Student: The target is a DUF1905 domain-containing protein: MELAFTGQVIEWRGPSPYYFVPVPEEESADIREVASLATYGWGVIPVDARIGAIEFTTSLFPKDGHYLLPLKAAVRKPQGLSAGDEVAIELTVRL

The starting binder is this nanobody, numbered sequentially like the target: QVQLVESGGGSVQAGGSLRLSCAASGQTSGVIILGWFRQAPGKEREGVAALFRGLSNIYYADSVKGRFTVSLDNAKNTVYLQMNSLKPEDTALYYCAALVRRGGSPVNDTYEYYWGQGTQVTVSA

The predicted pose of the binder on its target:
């Protein structure tokens, strides 16, 4: 399953700060339709992603019926991304 | 390495309650989710309930929603599973599990599960 969307970078200030992009409602619904097949446990879903020229692998984490895409510094900083920025993402859910 | 130690399993009659505990120790800084899986005889292992560390996000399997409650003591890296209104279909080996973020390349992450030994829960009619 391949998806393309824009999302806003958020910072979660827990015990350690994390940066995420929430997957929009429509794309989250598409992912939910395949989640039982794609998950490797607790609704965590392995994905490949691309932002600009940077391709990376990670996992989606379910939250309140939506999904969060983590952004580590090595992905975020070369694109100049900070909390509040909008970013275009291409996402592949591995089935 | 993460070590997981479960306790609290046992036998109860239908409608009863049990509380499972699991303490995580060792290199716990990479642990992002703590929770529970179960495996009944002849069935695949299934995720039951889990909490994200630092996020208030909680996962429950549909079959346990409203009956089971997961909680986390972050300071102790200990996850609990309160199991109420138990049914014979809840009979399984219950595993504590930790999802650990492993850094791979500079841009890529992988996530790996670590498993406890399991604790048996048996619910009789």

All structures and outcomes here are computed predictions, not measurements.

Is the binder's Ser105→Leu variant expected to keep, gain or lose binding?

Tutor: It is predicted to keep it. Ser105 in CDR3 only grazes the target's Lys72, and leucine does the same, so the larger side chain seems to find nothing to pack against. The starting design remains the incumbent, the best so far, on which each variant is built until one beats it.

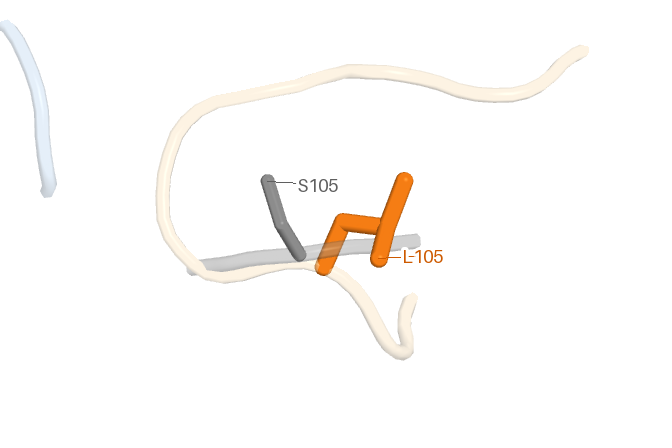
Ser105→Leu, with the old side chain gray and the new one orange; target residues, blue in close-ups, are too distant to appear here. Dashes in these pictures mark polar contacts in a single prediction; the text counts only contacts that most of the models share.

Student: Is it true, as my colleague thinks, that Ala98→Pro binds more poorly than the incumbent?

Tutor: Yes, far more poorly in the prediction. Ala98 in CDR3 hardly meets the target's Trp42, yet with proline no reliable complex emerges. Proline restricts the backbone and lacks an amide hydrogen, so it may distort the base of the loop.

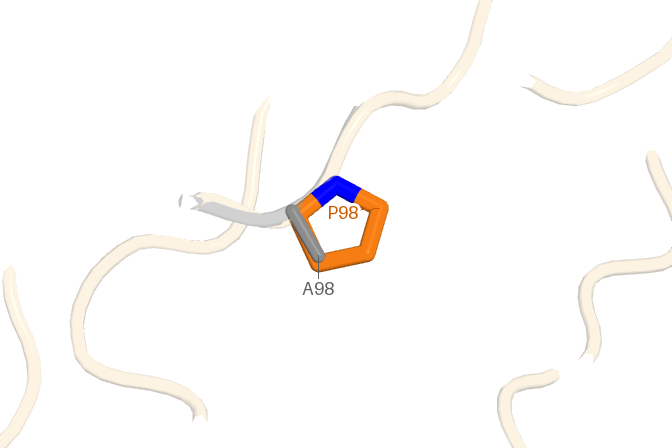
Ala98→Pro, with no target residue near enough to draw.

Student: How does Ser56→Trp compare with the incumbent in affinity?

Tutor: The predicted affinities match closely. In CDR2, serine only brushes the target's Trp12, whereas tryptophan packs against it and adds a backbone hydrogen bond to target Lys63. Binder Asn108 stops packing against target Thr57, which may offset that. The mutation is not kept.

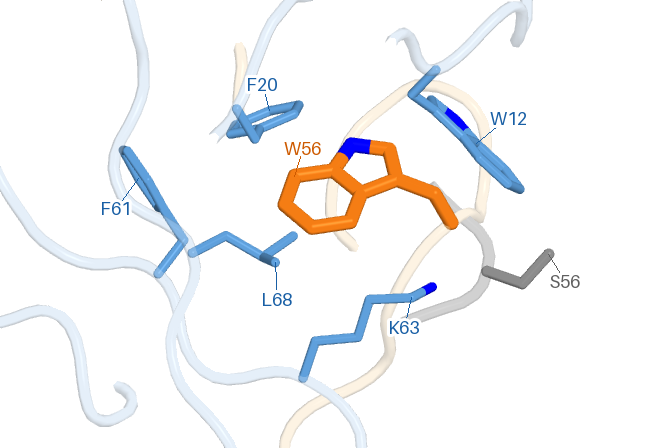
Ser56→Trp with target Trp12, Phe20, Phe61, Lys63 and Leu68.

Student: Should Leu55→Ile with Asn57→Ser keep, gain or lose binding?

Tutor: It is expected to gain, and becomes the incumbent. At CDR2 position 55, isoleucine retains the target's Phe20, trades Trp12 for Leu68 and adds a backbone hydrogen bond to Lys63, while binder Ser56 takes over packing on Trp12. Ser57 preserves asparagine's contacts with target Pro62 and Lys63. The loop may fit this largely hydrophobic patch better, though neither mutation can be credited alone.

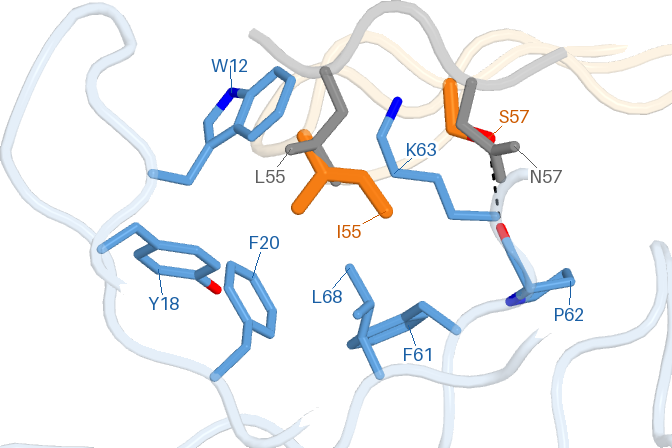
Leu55→Ile and Asn57→Ser among target residues including Trp12, Phe20, Pro62, Lys63 and Leu68.

Student: Does Ser56→Asn with Tyr113→Glu bind more poorly than the incumbent?

Tutor: Yes, predicted binding is far weaker, and the binder cannot be placed with confidence. Ser56 lies against the target's Trp12, while Tyr113 in CDR3 packs against its Tyr40 and Trp42. Replacing that ring with a charge beside aromatic residues is a plausible cause, but the two effects are not separated.

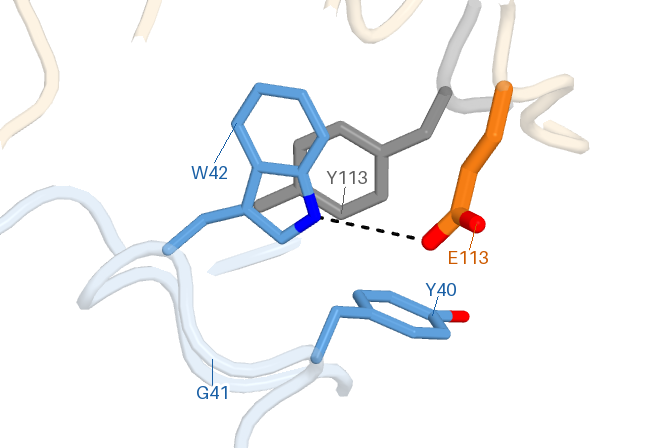
Tyr113→Glu with target Tyr40, Gly41 and Trp42.

Student: How does Tyr59→His with Arg101→Met compare?

Tutor: It falls short in predicted affinity. His59 in CDR2 still packs against the target's Trp42 and adds a hydrogen bond to its backbone. Met101 in CDR3 removes a positive charge near target Lys72 but makes no lasting contact. Binder Tyr113 loses its bond to target Gly41, yet most changes look helpful, so the contacts do not readily explain the decline.

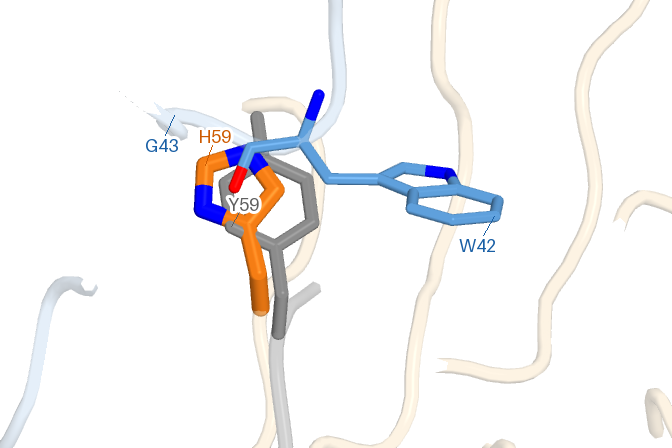
Tyr59→His with target Trp42 and Gly43.

Student: Is Ser57→Ala with Tyr59→Gly likely to keep, gain or lose binding?

Tutor: A large loss is predicted. Alanine gives up the hydrogen bond to the target's Pro62 backbone, and glycine has no ring to lay against its Trp42. Binder residues 54 to 56 also lose contacts with target Trp12 and Leu68, suggesting that CDR2 loosens more widely.

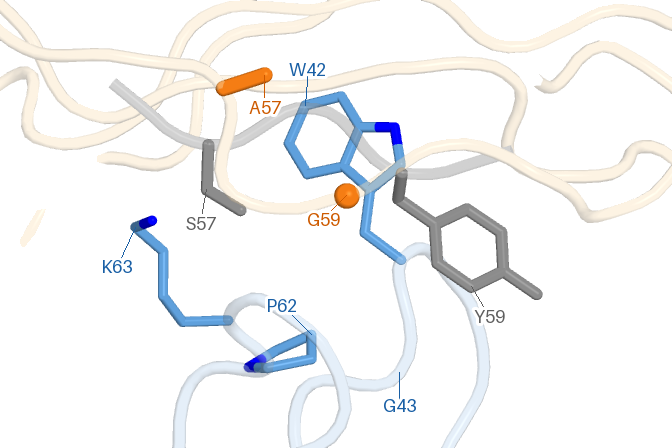
Ser57→Ala and Tyr59→Gly with target Trp42, Gly43, Pro62 and Lys63.

Student: My colleague thinks Ser56→Asp with Pro106→Gly binds more poorly. Is that so?

Tutor: No, it is predicted to bind more strongly, and both mutations carry forward. Asp56 stays against the target's Trp12 and adds a backbone hydrogen bond to Lys63, whose positive charge may suit it. In CDR3, Gly106 keeps proline's backbone bond to target Lys72, and binder Gly104 gains one too, perhaps because the loop bends more freely. Either mutation could be responsible.

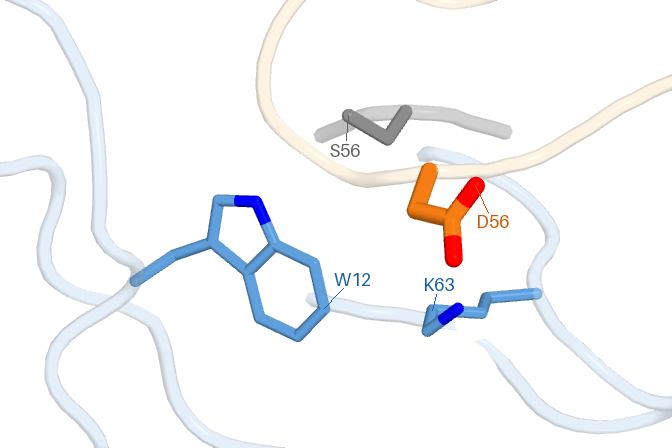
Ser56→Asp with target Trp12 and Lys63.

Student: How does Gly54→Arg with Arg101→Asp compare?

Tutor: It outperforms the incumbent in predicted affinity and replaces it. Arg54 in CDR2 keeps glycine's backbone bond to the target's Trp12 and reaches its Tyr18 and Phe20; arginine's long chain and flat, charged tip suit aromatic rings. Position 101 only skims target Tyr18 before and after. The pair gains even though binder Asp109 loses its salt bridge to target Lys72, but their shares are unknown.

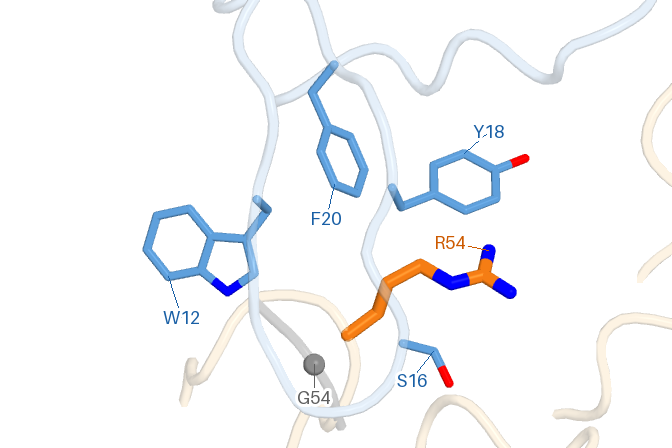
Gly54→Arg with target Trp12, Ser16, Tyr18 and Phe20.

Student: Would Tyr113→Ser keep, gain or lose binding?

Tutor: It is expected to lose binding. Tyrosine packs against the target's Tyr40 and Trp42 and hydrogen-bonds to the Tyr40 backbone, while serine makes no stable contact. A hydroxyl on so short a side chain apparently cannot stand in for tyrosine.

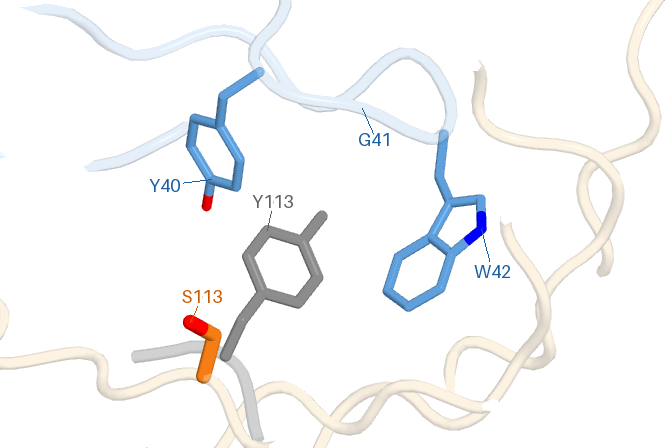
Tyr113→Ser with target Tyr40, Gly41 and Trp42.

Student: Is it true that Gly35→Asn with Arg54→Lys binds more poorly?

Tutor: Yes, by a wide predicted margin. Gly35 in CDR1 scarcely touches the target's Trp42. Asparagine hydrogen-bonds to it, but binder Ile33 and Trp36 lose their contacts with it, which suggests crowding. Meanwhile Lys54 keeps target Tyr18 and picks up Phe61, but loses Phe20 and the bond to Trp12. Both changes may contribute.

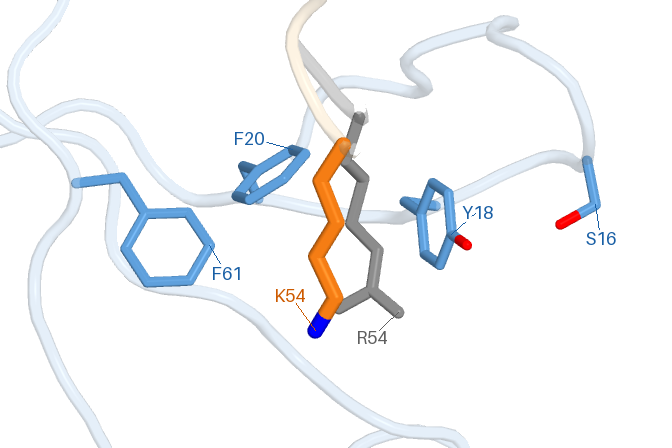
Arg54→Lys with target Ser16, Tyr18, Phe20 and Phe61.

Student: Where does Tyr113→Phe stand against the incumbent?

Tutor: It comes out ahead in predicted affinity and is the new incumbent. Phenylalanine gives up the bond to the target's Tyr40 backbone but still packs against Tyr40 and Trp42, and binder Ala49 gains a backbone bond to Trp42. Taken with the serine result, this suggests that the ring matters and the hydroxyl is dispensable.

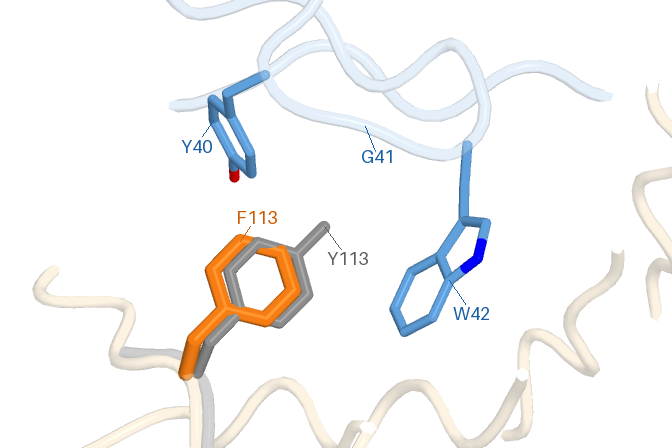
Tyr113→Phe with target Tyr40, Gly41 and Trp42.

Student: Is Gly35→Phe with Tyr59→Phe expected to keep, gain or lose binding?

Tutor: It is expected to lose heavily, with no dependable bound arrangement. Tyr59, which lies against the target's Trp42 and Gly43, sheds only a hydroxyl, whereas position 35 acquires a whole ring near Trp42. I suspect crowding at 35, although neither mutation appears alone.

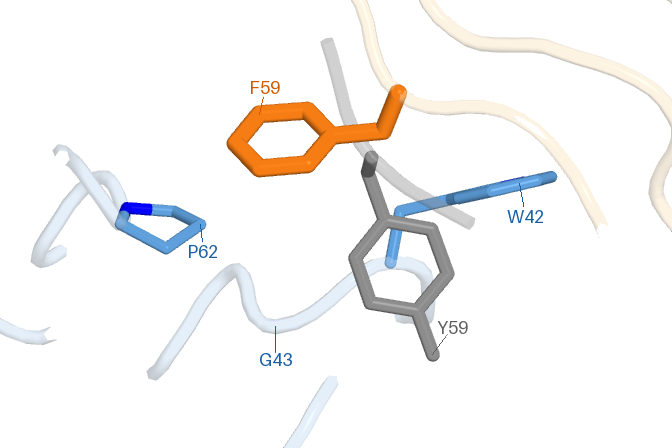
Tyr59→Phe with target Trp42, Gly43 and Pro62.

Student: Does Asp56→Tyr bind more poorly, as my colleague thinks?

Tutor: No, predicted binding is comparable, and Asp56 stays. Tyrosine keeps both the packing against target Trp12 and the backbone bond to Lys63, though binder Arg54 slips off target Phe20. Tryptophan is also tolerated at 56, so the position seems to accept quite different side chains.

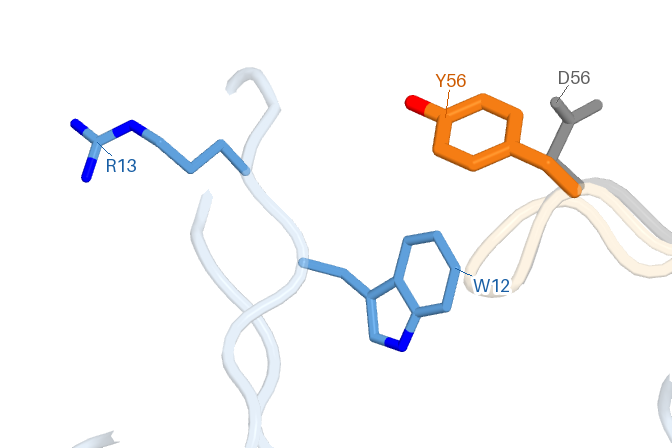
Asp56→Tyr with target Trp12 and Arg13.

Student: How does Arg54→Tyr with Ile55→Tyr compare?

Tutor: Its predicted affinity falls short. Tyr54 packs against the target's Pro15 and Tyr18 but loses Phe20 and the backbone bond to Trp12. Tyr55 adds packing against target Trp12 but loses the backbone bond to Lys63. Adjacent bulky rings may push the loop's backbone away from its partners.

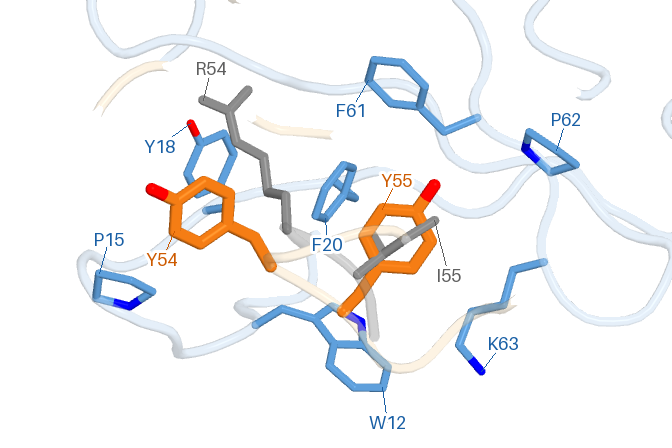
Arg54→Tyr and Ile55→Tyr among target residues including Trp12, Pro15, Tyr18, Phe20 and Lys63.

Student: Should Ala50→Glu with Ile55→Val keep, gain or lose binding?

Tutor: The prediction is a large loss, with no trustworthy placement on the target. Ala50 in CDR2 sits against target Trp42, where glutamate would probably bury a charge in a tight space. Valine shortens a side chain that touches target Phe20, Phe61, Lys63 and Leu68, and may cost something too.

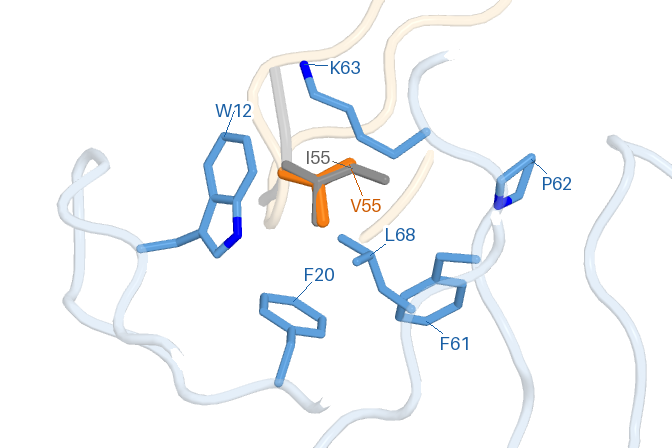
Ile55→Val among target residues including Phe20, Phe61, Lys63 and Leu68.

Student: Is Tyr59→Gly with Gly106→Arg a poorer binder than the incumbent?

Tutor: Yes, it is predicted to be much poorer. Gly59 abandons the target's Trp42 and Gly43, and binder residues 54 to 56 lose contacts as well. Arg106 retains the backbone bond to target Lys72. Both variants containing Gly59 fare very badly, which points to the missing ring without isolating it.

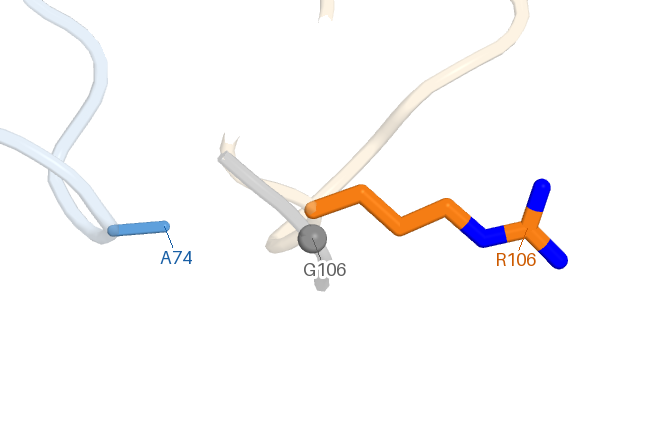
Gly106→Arg with target Ala74.

Student: How does Ala97→Met with Gly104→Gln compare?

Tutor: It falls far short in predicted affinity. Both sit in CDR3. Met97 packs against the target's Trp42 as alanine does, while Gln104 loses the backbone bond to Lys72. Binder Phe52 and Ile55 also leave target Phe61. Extra bulk at either site may shift the binder, and a restored salt bridge from binder Asp109 to Lys72 does not compensate.

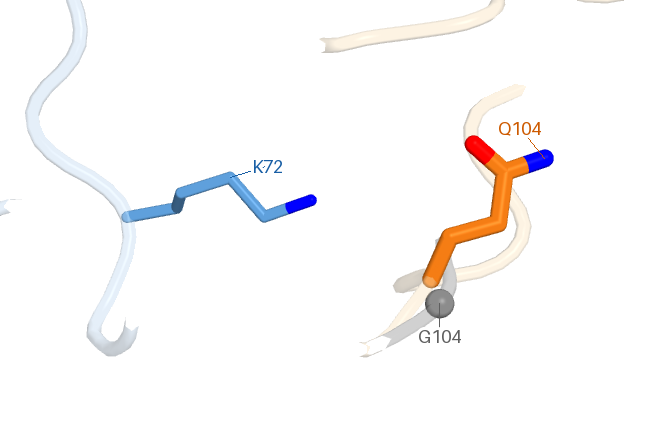
Gly104→Gln with target Lys72.

Student: Is Gly104→Ser expected to keep, gain or lose binding?

Tutor: It is expected to keep it, so the incumbent stands. Serine preserves the backbone bond to the target's Lys72 and adds another hydrogen bond to it. That brings no clear benefit, perhaps because it merely replaces bonds to water.

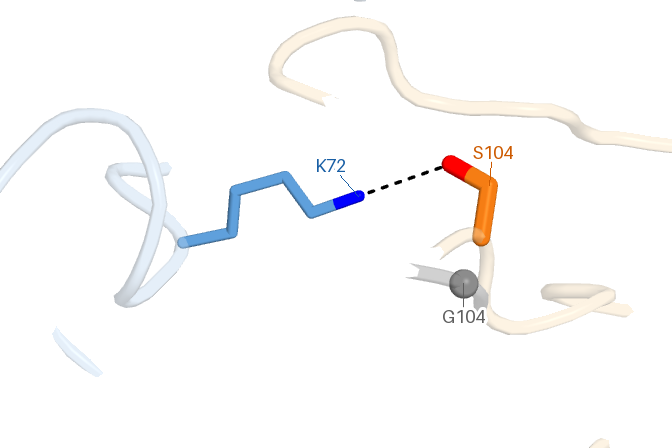
Gly104→Ser with target Lys72.

Student: Which design is best overall?

Tutor: The incumbent, carrying Gly54→Arg, Leu55→Ile, Ser56→Asp, Asn57→Ser, Arg101→Asp, Pro106→Gly and Tyr113→Phe. Its interface is confidently modelled, and its predicted binding is far better than the starting design's.

Its sequence is: QVQLVESGGGSVQAGGSLRLSCAASGQTSGVIILGWFRQAPGKEREGVAALFRRIDSIYYADSVKGRFTVSLDNAKNTVYLQMNSLKPEDTALYYCAALVDRGGSGVNDTYEFYWGQGTQVTVSA

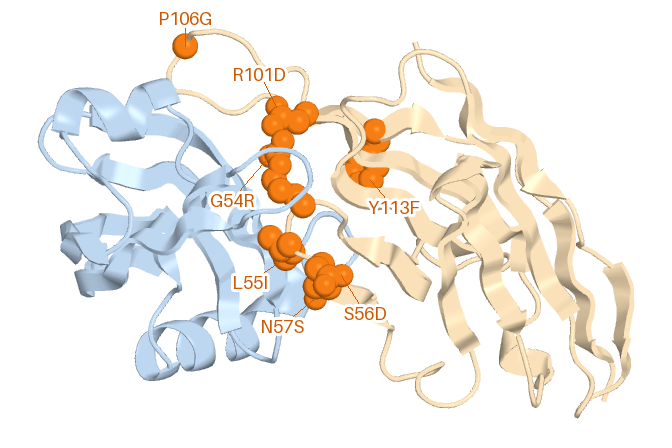
The final complex, with the target pale blue, the binder pale orange and side chains that differ from the start as orange spheres.

Student: What does this target want from a binder?

Tutor: The predictions favor a snug pocket for the target's Trp42, lined by binder Ile33, Phe37, Ala50, Phe52, Tyr59, Ala97 and Phe113. They prefer phenylalanine at 113 and, judging from paired mutations, tyrosine at 59 and small residues at 35, 50 and 97.

In CDR2, they favor arginine at 54 against target Tyr18 and Phe20, and isoleucine at 55 against target Phe20, Phe61 and Leu68, with backbone bonds to Trp12 and Lys63 intact. Binder position 56 is permissive. In CDR3, glycine or serine at 104 and glycine at 106 suit backbone bonding to target Lys72. Binder Val107 covers a hydrophobic patch around target Phe56 and Val75, binder Asn108 and Asp109 hydrogen-bond to the target strand at Thr57, and binder Tyr111 rests against target Phe61.

The predictions argue against bulk or charge around the target's Trp42, proline at binder position 98, removing the rings at 59 or 113, and paired tyrosines at 54 and 55. They also caution against counting on an extra hydrogen bond or salt bridge when the surrounding packing suffers.